# Substitutions in a minibinder against an ANTAR domain-containing protein

The target is an ANTAR domain-containing protein from Citricoccus, possibly just one domain of it. Its binding site is largely helical, with hydrophobic side chains bordered by charged ones.

Target sequence: MTETEQGTTNEWLYDLLLDSPDLQAFLDEFTTALHDGLSTNPGVLWCSVTVLRQKRAATMASSADWVNDLDIKQYELGDGPCLTAAAEVVPQYIPDCASDEQWPAFSSLAAEAGVSSILAFPFDLAGEASGCFNIYFSDHQSYDDLSRHEMESILGIASKGLRLAVRLAAHEETQSDLDAALRSRTSIDLAVGIIMGQNRCSQDEAFKILTEVSSHRNIKVRDLAASLVGQVGQAPTETHFDR

The binder is a 69-residue minibinder that meets this site with its second and third helices.

Starting sequence: MPEEIRELQAMWDPDLAREFANVYYLAVEARRLSRTSSSPMQRRLSWPLYKMFLKALRYARRAAERLNA

The predicted pose of the binder on its target:
């Protein structure tokens, strides 16, 4: 069940996920693979992927339910490492949540959940959207600056695969709507041509006839056109429509 | 694989085709690094990244086939 995050804040992302179940499966597998690949010790690393659009944020995938719950608390606060990383397009790092002064409200909640340190790594997505990888450590992270930079490099590379998947899901949805409109237009153009031939009239006159019959019969122009084209495709019949 | 890229590029707008090609070359590099990188972290993570890039490329191919079917 999708929890309402401040009402309608994340409708774009929910609509995308509901219409693209393959994208959600990809995101789940991606976060699992990232968790498995980044963990060097059992139980010391969790991760999630945040997508942000028009200042609305949602966790699209997480390695555990409590991680998703923690992410939501940051969004409700309206401030934190993930939101700041995405806004500034600069990785954010909390070396010790218990003593953090950068985001004391969120860091306190994270520490209560057992999180010792946090890395938030931002990346661009298609259009007006952006994303953030959230990496949570239950132990005080022992990585030095070099190891952290290697992780950031790897996350940057990983984000390109995620960006492609998100772009394709958004593009596929737009192309599906466009394909439906084009099919409707093609049927209308064919129907107009049939009427021009049958009634020996101009294109404008044929279109007017089509729209007048559509209005008179209370049938959408595209449905009427498709029916006319289908009838001619089966067998020639004389005039299917009179004014 | 370069022929497959050209075929997909003909099916999509140029920006999407370019990103597909970029992910393809990243997959090739990730596989190479999983075997040859001197960084243990990079070796460990490059194989899962390779698999994830392959999934993204398969997803893209399926999407292209649906748009042109």
């Amino acid at each position: 069940m999708t929890e309402t995050e401040q009402g309608t804040t994340n409708e774009w992302l929910y609509d995308l996920l509901l219409d693209s179940p393959d994208l959600q499966a990809f995101l789940d597998e991606f976060t699992t693979a990232l968790h498995d690949g980044l963990s060097t010790n059992p139980g010391v690393l969790w991760c999630s992927v945040t997508v942000l659009r028009q200042k609305r944020a949602a966790t699209m995938a997480s390695s555990a339910d409590w991680v998703n719950d923690l992410d939501i608390k940051q969004y409700e606060l309206g401030d934190g490492p993930c939101l700041t990383a995405a806004a500034e397009v600069v990785p954010q790092y909390i070396p010790d949540c218990a003593s953090d002064e950068q985001w004391p409200a969120f860091s306190s909640l994270a520490a209560e959940a057992g999180v010792s340190s946090i890395l938030a790594f931002p990346f661009d997505l298609a259009g007006e959207a952006s994303g953030c990888f959230n990496i949570y450590f239950s132990d005080h992270q022992s990585y030095d600056d070099l190891s952290r930079h290697e992780m950031e490099s790897i996350l940057g590379i990983a984000s390109k695969g995620l960006r492609l998947a998100v772009r394709l899901a958004a593009h596929e949805e737009t192309q599906s709507d466009l394909d439906a409109a084009l099919r409707s237009r093609t049927s209308i153009d064919l129907a107009v041509g049939i009427i021009m031939g049958q009634n020996r009239c101009s294109q404008d006159e044929a279109f007017k006839i089509l729209t007048e019959v559509s209005s008179h019969r209370n049938i959408k122009v595209r449905d009427l056109a498709a029916s006319l084209v289908g009838q001619v495709g089966q067998a020639p019949t004389e005039t299917h429509f009179d004014r | 694989m370069p022929e497959e890229i050209r075929e997909l590029q003909a099916m999509w707008d140029p920006d999407l085709a370019r990103e597909f090609a970029n992910v393809y070359y990243l997959a090739v590099e990730a596989r190479r690094l999983s075997r040859t990188s001197s960084s243990p972290m990079q070796r460990r993570l490059s194989w899962p990244l390779y698999k994830m890039f392959l999934k993204a490329l398969r997803y893209a191919r399926r999407a292209a086939e649906r748009l042109n079917a």

Every structure and binding effect described here is a computational prediction, not a measurement.

## Trial 1: Glu19 to Asp

Binder Glu19, in helix 2, forms salt bridges with target Arg163 and Arg167 and touches Leu164. One would expect the Asp variant to bind about as tightly as the starting design. The pose shifts and the Leu164 contact goes, but both salt bridges survive, which may explain the tie. Glu19 stays.

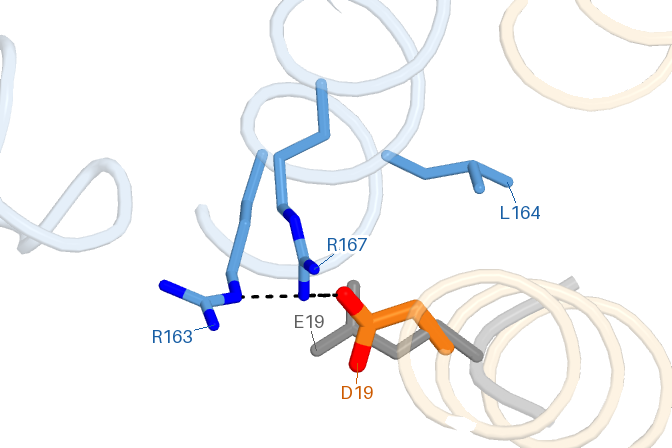
Glu19 to Asp beside target Arg163, Leu164 and Arg167, with the old binder laid onto the new pose (old side chain gray, new orange, target residues blue). These views use one predicted model apiece and draw its polar contacts as dashes; some don't hold up in repeat predictions, and the text doesn't count them.

## Trial 2: Leu49 to Asp

Binder Leu49, in helix 3, rests on target Ala158. Following this substitution, predicted binding is greatly reduced. No reliable pose emerges, plausibly because burying a carboxylate against a hydrophobic surface strips away its water without compensation. Leu49 stays.

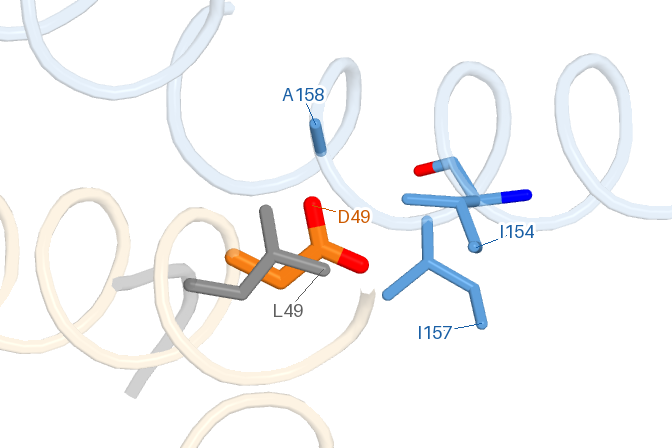
Leu49 to Asp, laid onto the earlier pose, near target Ile154, Ile157 and Ala158.

## Trial 3: Tyr59 to Trp

Binder Tyr59, in helix 3, touches target Asp22 and Ala165. Relative to the best design so far, the Trp variant is predicted to bind better. It keeps those contacts, adds target Leu23, Phe26, Leu168 and Ala169, and hydrogen-bonds to Glu172. The larger indole ring probably fills this hydrophobic space more completely. Trp59 is carried forward.

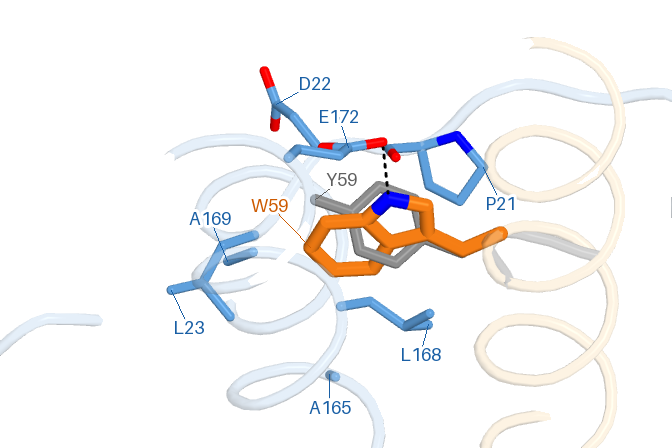
Tyr59 to Trp among target Asp22, Leu23, Ala165, Leu168 and Glu172, with the old binder laid onto the new pose.

## Trial 4: Arg61 to Tyr and Leu67 to Arg

In binder helix 3, Arg61 touches target Leu17, and Leu67 touches target Gln175. One would expect this variant to bind about as tightly as the best design so far. In a shifted pose, Tyr61 has no lasting contact, while Arg67 still reaches Gln175. Both positions seem peripheral, though opposing effects could cancel. Neither substitution is kept.

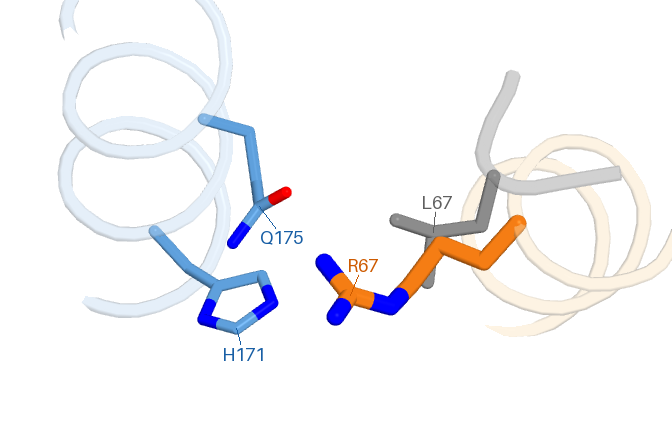
Leu67 to Arg beside target His171 and Gln175.

## Trial 5: Arg62 to Thr

Binder Arg62, in helix 3, hydrogen-bonds to the backbone of target Leu18 and touches target Asp19 and Ser20. Following the substitution, modelled binding is essentially unaltered. Thr62 makes no persistent contact, suggesting that the arginine's interactions contribute little. Arg62 stays.

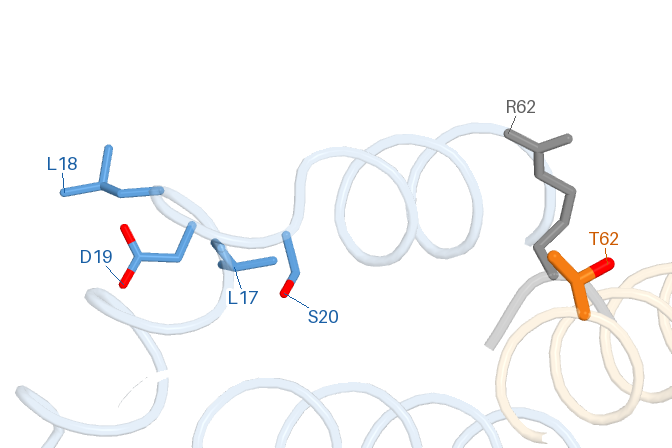
Arg62 to Thr near target Leu17, Leu18, Asp19 and Ser20.

## Trial 6: Leu45 to Pro

Binder Leu45, in helix 3, lies against target Leu38 and Ile154. Relative to the best design so far, the Pro variant is predicted to bind far worse. It cannot be placed on the target with confidence. Proline lacks the backbone amide hydrogen that helices use, so it probably distorts this one. Leu45 stays.

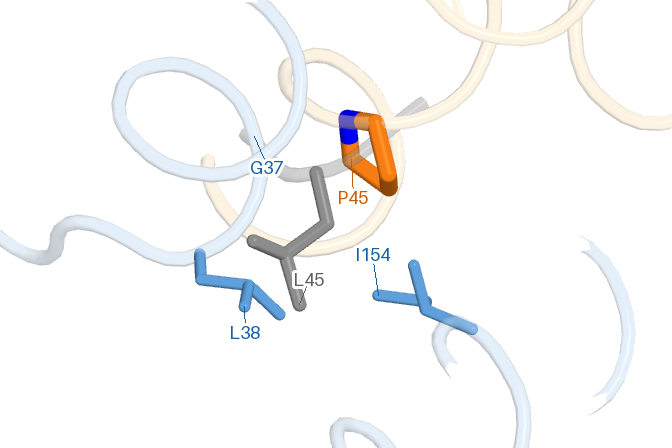
Leu45 to Pro beside target Gly37, Leu38 and Ile154.

## Trial 7: Met52 to Gln

Binder Met52, in helix 3, contacts target Phe26, Phe30 and Ala158. One would expect the Gln variant to hold the target about as tightly as the best design so far. Gln52 touches target Glu29 and Phe30, and neighbouring contacts rearrange. Its similar length may let it stand in despite its polarity. Met52 stays.

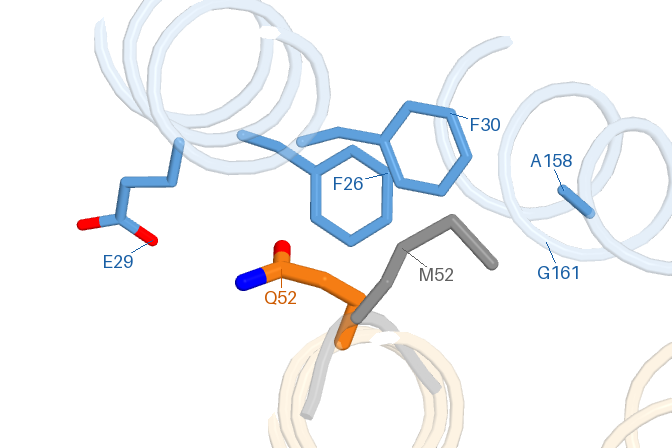
Met52 to Gln among target Phe26, Glu29, Phe30 and Ala158.

## Trial 8: Phe53 to Tyr

Binder Phe53, in helix 3, covers target Ile157, Ala158 and Gly161. Following the substitution, computed binding is reduced. Tyr53 still touches Gly161 and hydrogen-bonds to the Ile157 backbone, but loses its other packing, and binder Leu49 leaves target Ile154. Accommodating the hydroxyl apparently costs more than the hydrogen bond repays. Phe53 stays.

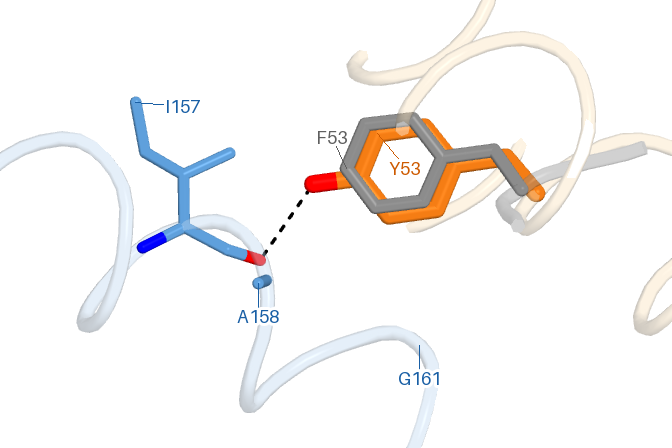
Phe53 to Tyr beside target Ile157, Ala158 and Gly161.

## Trial 9: Phe20 to Val

Binder Phe20, in helix 2, only grazes target Leu164. Relative to the best design so far, the Val variant is predicted to bind better. Valine also just brushes Leu164, so local contacts do not explain the gain. Elsewhere, binder Met41, Gln42 and Leu45 gain contacts with target Leu38, Ile154 and Leu34, respectively, while some others lapse. Removing the bulky ring may let the helices settle differently. Val20 is carried forward.

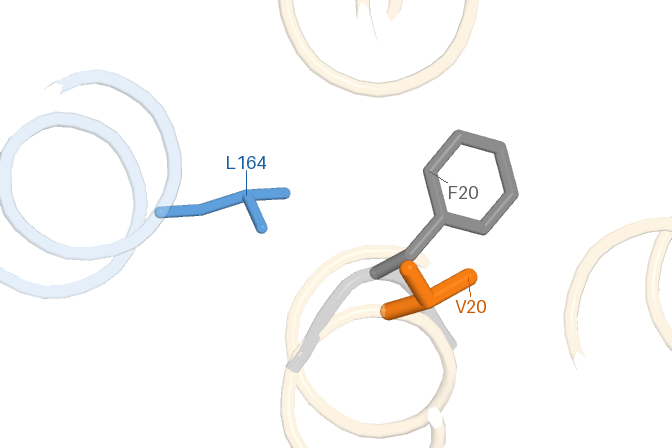
Phe20 to Val near target Leu164.

## Trial 10: Glu19 to Asp

In the binder that now carries Val20 and Trp59, Glu19 lies against target Arg163 and Arg167 and forms salt bridges with both. One would expect the Asp variant to bind more tightly than the best design so far. Asp19 keeps the bridges and the packing against Arg167, so the contacts offer no clear explanation. The same substitution is neutral in trial 1, suggesting that its value depends on the surrounding design. Asp19 is carried forward.

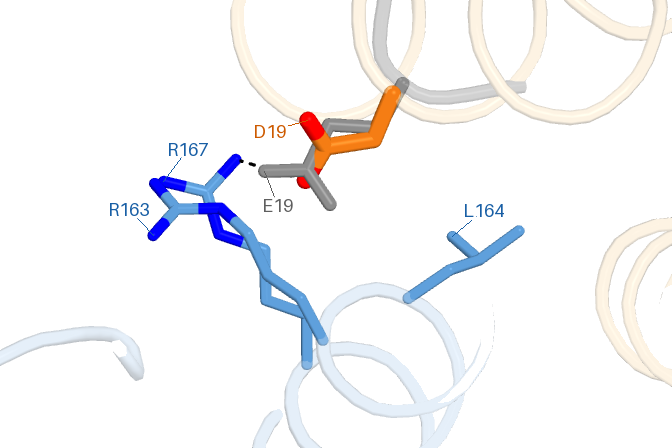
Glu19 to Asp beside target Arg163, Leu164 and Arg167.

## Trial 11: Leu16 to Thr and Leu45 to Ala

Binder Leu16, in helix 2, touches target Leu164 and Leu168, while binder Leu45 touches target Leu34, Gly37, Leu38 and Ile154. Following both substitutions, predicted binding is enhanced.

Thr16 rests on target Arg167 and hydrogen-bonds to His171, and Ala45 retains Gly37 and Ile154. New hydrogen bonds also join binder Asp13 to target His171, and binder Arg44 to the backbone of target Ser39. Smaller side chains may let these polar groups approach, though neither substitution can be credited alone. Both are carried forward.

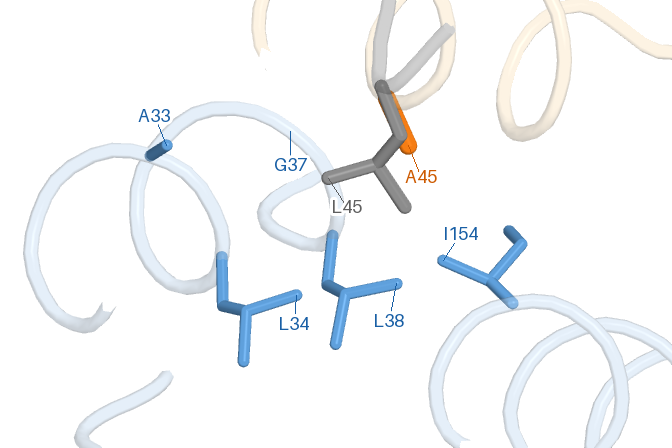
Leu45 to Ala among target Leu34, Gly37, Leu38 and Ile154.

## Trial 12: Asp15 to Gln and Asp19 to Tyr

In binder helix 2, Asp15 skims target Arg167, while Asp19 forms salt bridges with Arg163 and Arg167 and touches Leu164. Relative to the best design so far, this variant is predicted to bind about the same. Gln15 leans on Arg167. Tyr19 gives up the bridges but lies along target Arg163, Leu164 and Arg167 and hydrogen-bonds to Glu128. These contacts, with a new bridge from binder Asp13 to Arg167, may offset the loss. Neither substitution is kept.

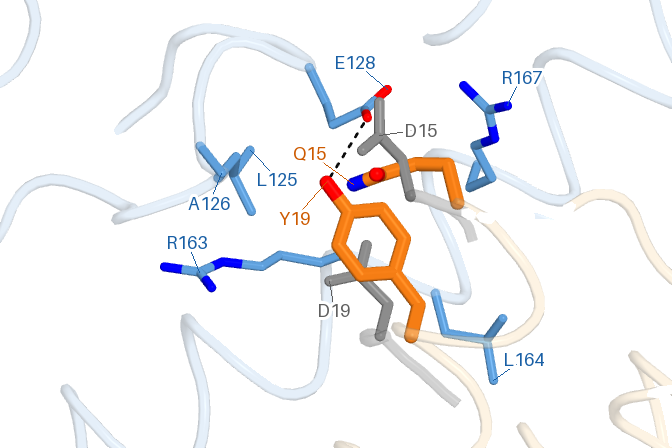
Asp15 to Gln and Asp19 to Tyr near target Glu128, Arg163, Leu164 and Arg167.

## Trial 13: Leu49 to Phe and Ala60 to Leu

In binder helix 3, Leu49 touches target Ala158, and Ala60 touches target Leu168. One would expect this variant to bind much more weakly than the best design so far. Phe49 reaches target Phe30, Ala33, Leu34, Ile154 and Ala158, but the pose shifts, Leu60 finds no stable partner, and binder Asp19 loses its bridge to target Arg163. Added bulk at either position may lever the binder out of place. Neither substitution is kept.

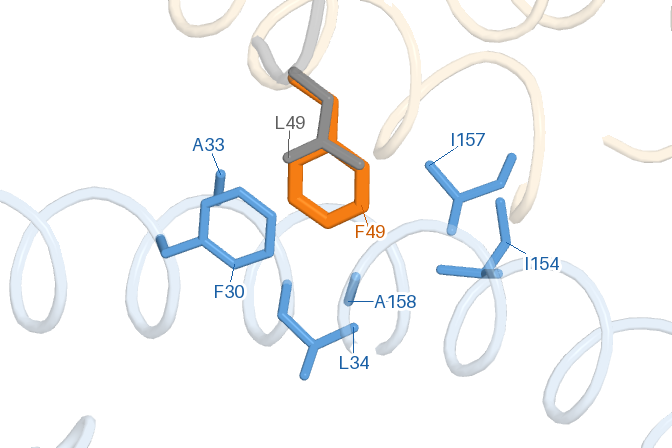
Leu49 to Phe among target Phe30, Ala33, Leu34, Ile154 and Ala158, with the old binder laid onto the new pose.

## Trial 14: Ala30 to Leu

Binder Ala30, in helix 2, has no consistent contact with the target. Following the substitution, modelled binding is enhanced. Leu30 reaches target Ile157, and binder Ser39 and Gln42 gain contacts with target Glu150, although binder Ala45 leaves target Ile154. The longer side chain probably extends the hydrophobic interface. Leu30 is carried forward.

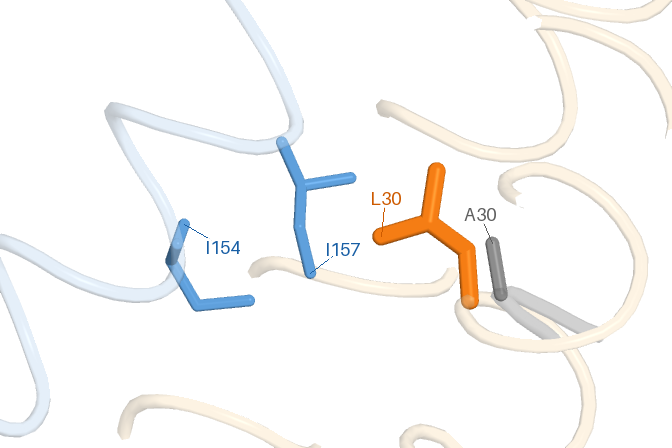
Ala30 to Leu beside target Ile154 and Ile157.

## Trial 15: Leu26 to Lys and Leu30 to Asn

Both leucines, in binder helix 2, touch target Ile157, and Leu26 also meets target Lys160. Relative to the best design so far, this variant is predicted to bind worse. Lys26 keeps its partners, but Asn30 scarcely reaches Ile157, and some contacts with target Glu150 disappear. Lost hydrophobic cover, repulsion between the lysines, or both may be responsible. Neither substitution is kept.

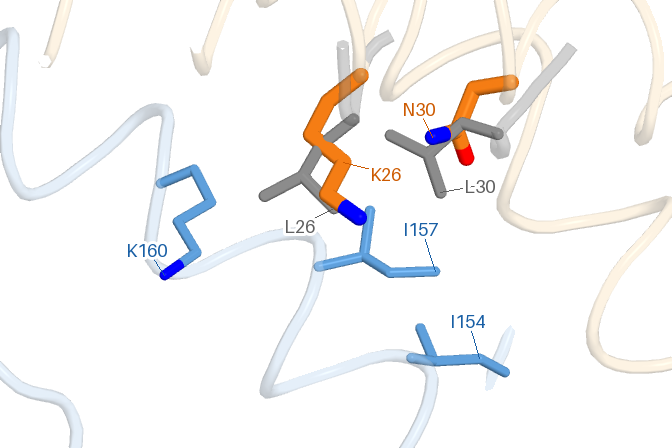
Leu26 to Lys and Leu30 to Asn near target Ile154, Ile157 and Lys160.

## The final design

The best design overall comes from trial 14 and is predicted to bind far better than the start, with a confidently modelled interface. It carries Leu16 to Thr, Glu19 to Asp, Phe20 to Val, Ala30 to Leu, Leu45 to Ala and Tyr59 to Trp.

Final sequence: MPEEIRELQAMWDPDTARDVANVYYLAVELRRLSRTSSSPMQRRASWPLYKMFLKALRWARRAAERLNA

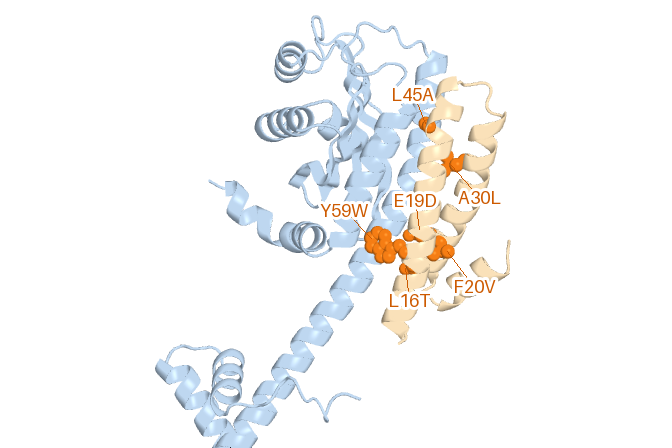
The final complex, with the target pale blue, the binder pale orange and side chains that differ from the start as orange spheres.

## What this target wants from a binder

The predictions favor a closely fitted hydrophobic core. On binder helix 3, that means leucine at 49 and phenylalanine at 53 around target Ala158, and tryptophan at 59 between target Leu23 and Leu168. On helix 2, they favor leucines at 26 and 30 over target Ile157, and valine rather than phenylalanine at 20.

Around this core they favor compact polar residues: binder Asp19 facing target Arg163 and Arg167, and binder Thr16 facing target His171, the latter tested only together with alanine at 45. Binder positions 52 and 62, and perhaps 61 and 67, appear more tolerant.

The predictions disfavor aspartate at binder position 49, proline at 45, a hydroxyl on the ring at 53, combined enlargement of 49 and 60, and polar replacements at 26 and 30 together.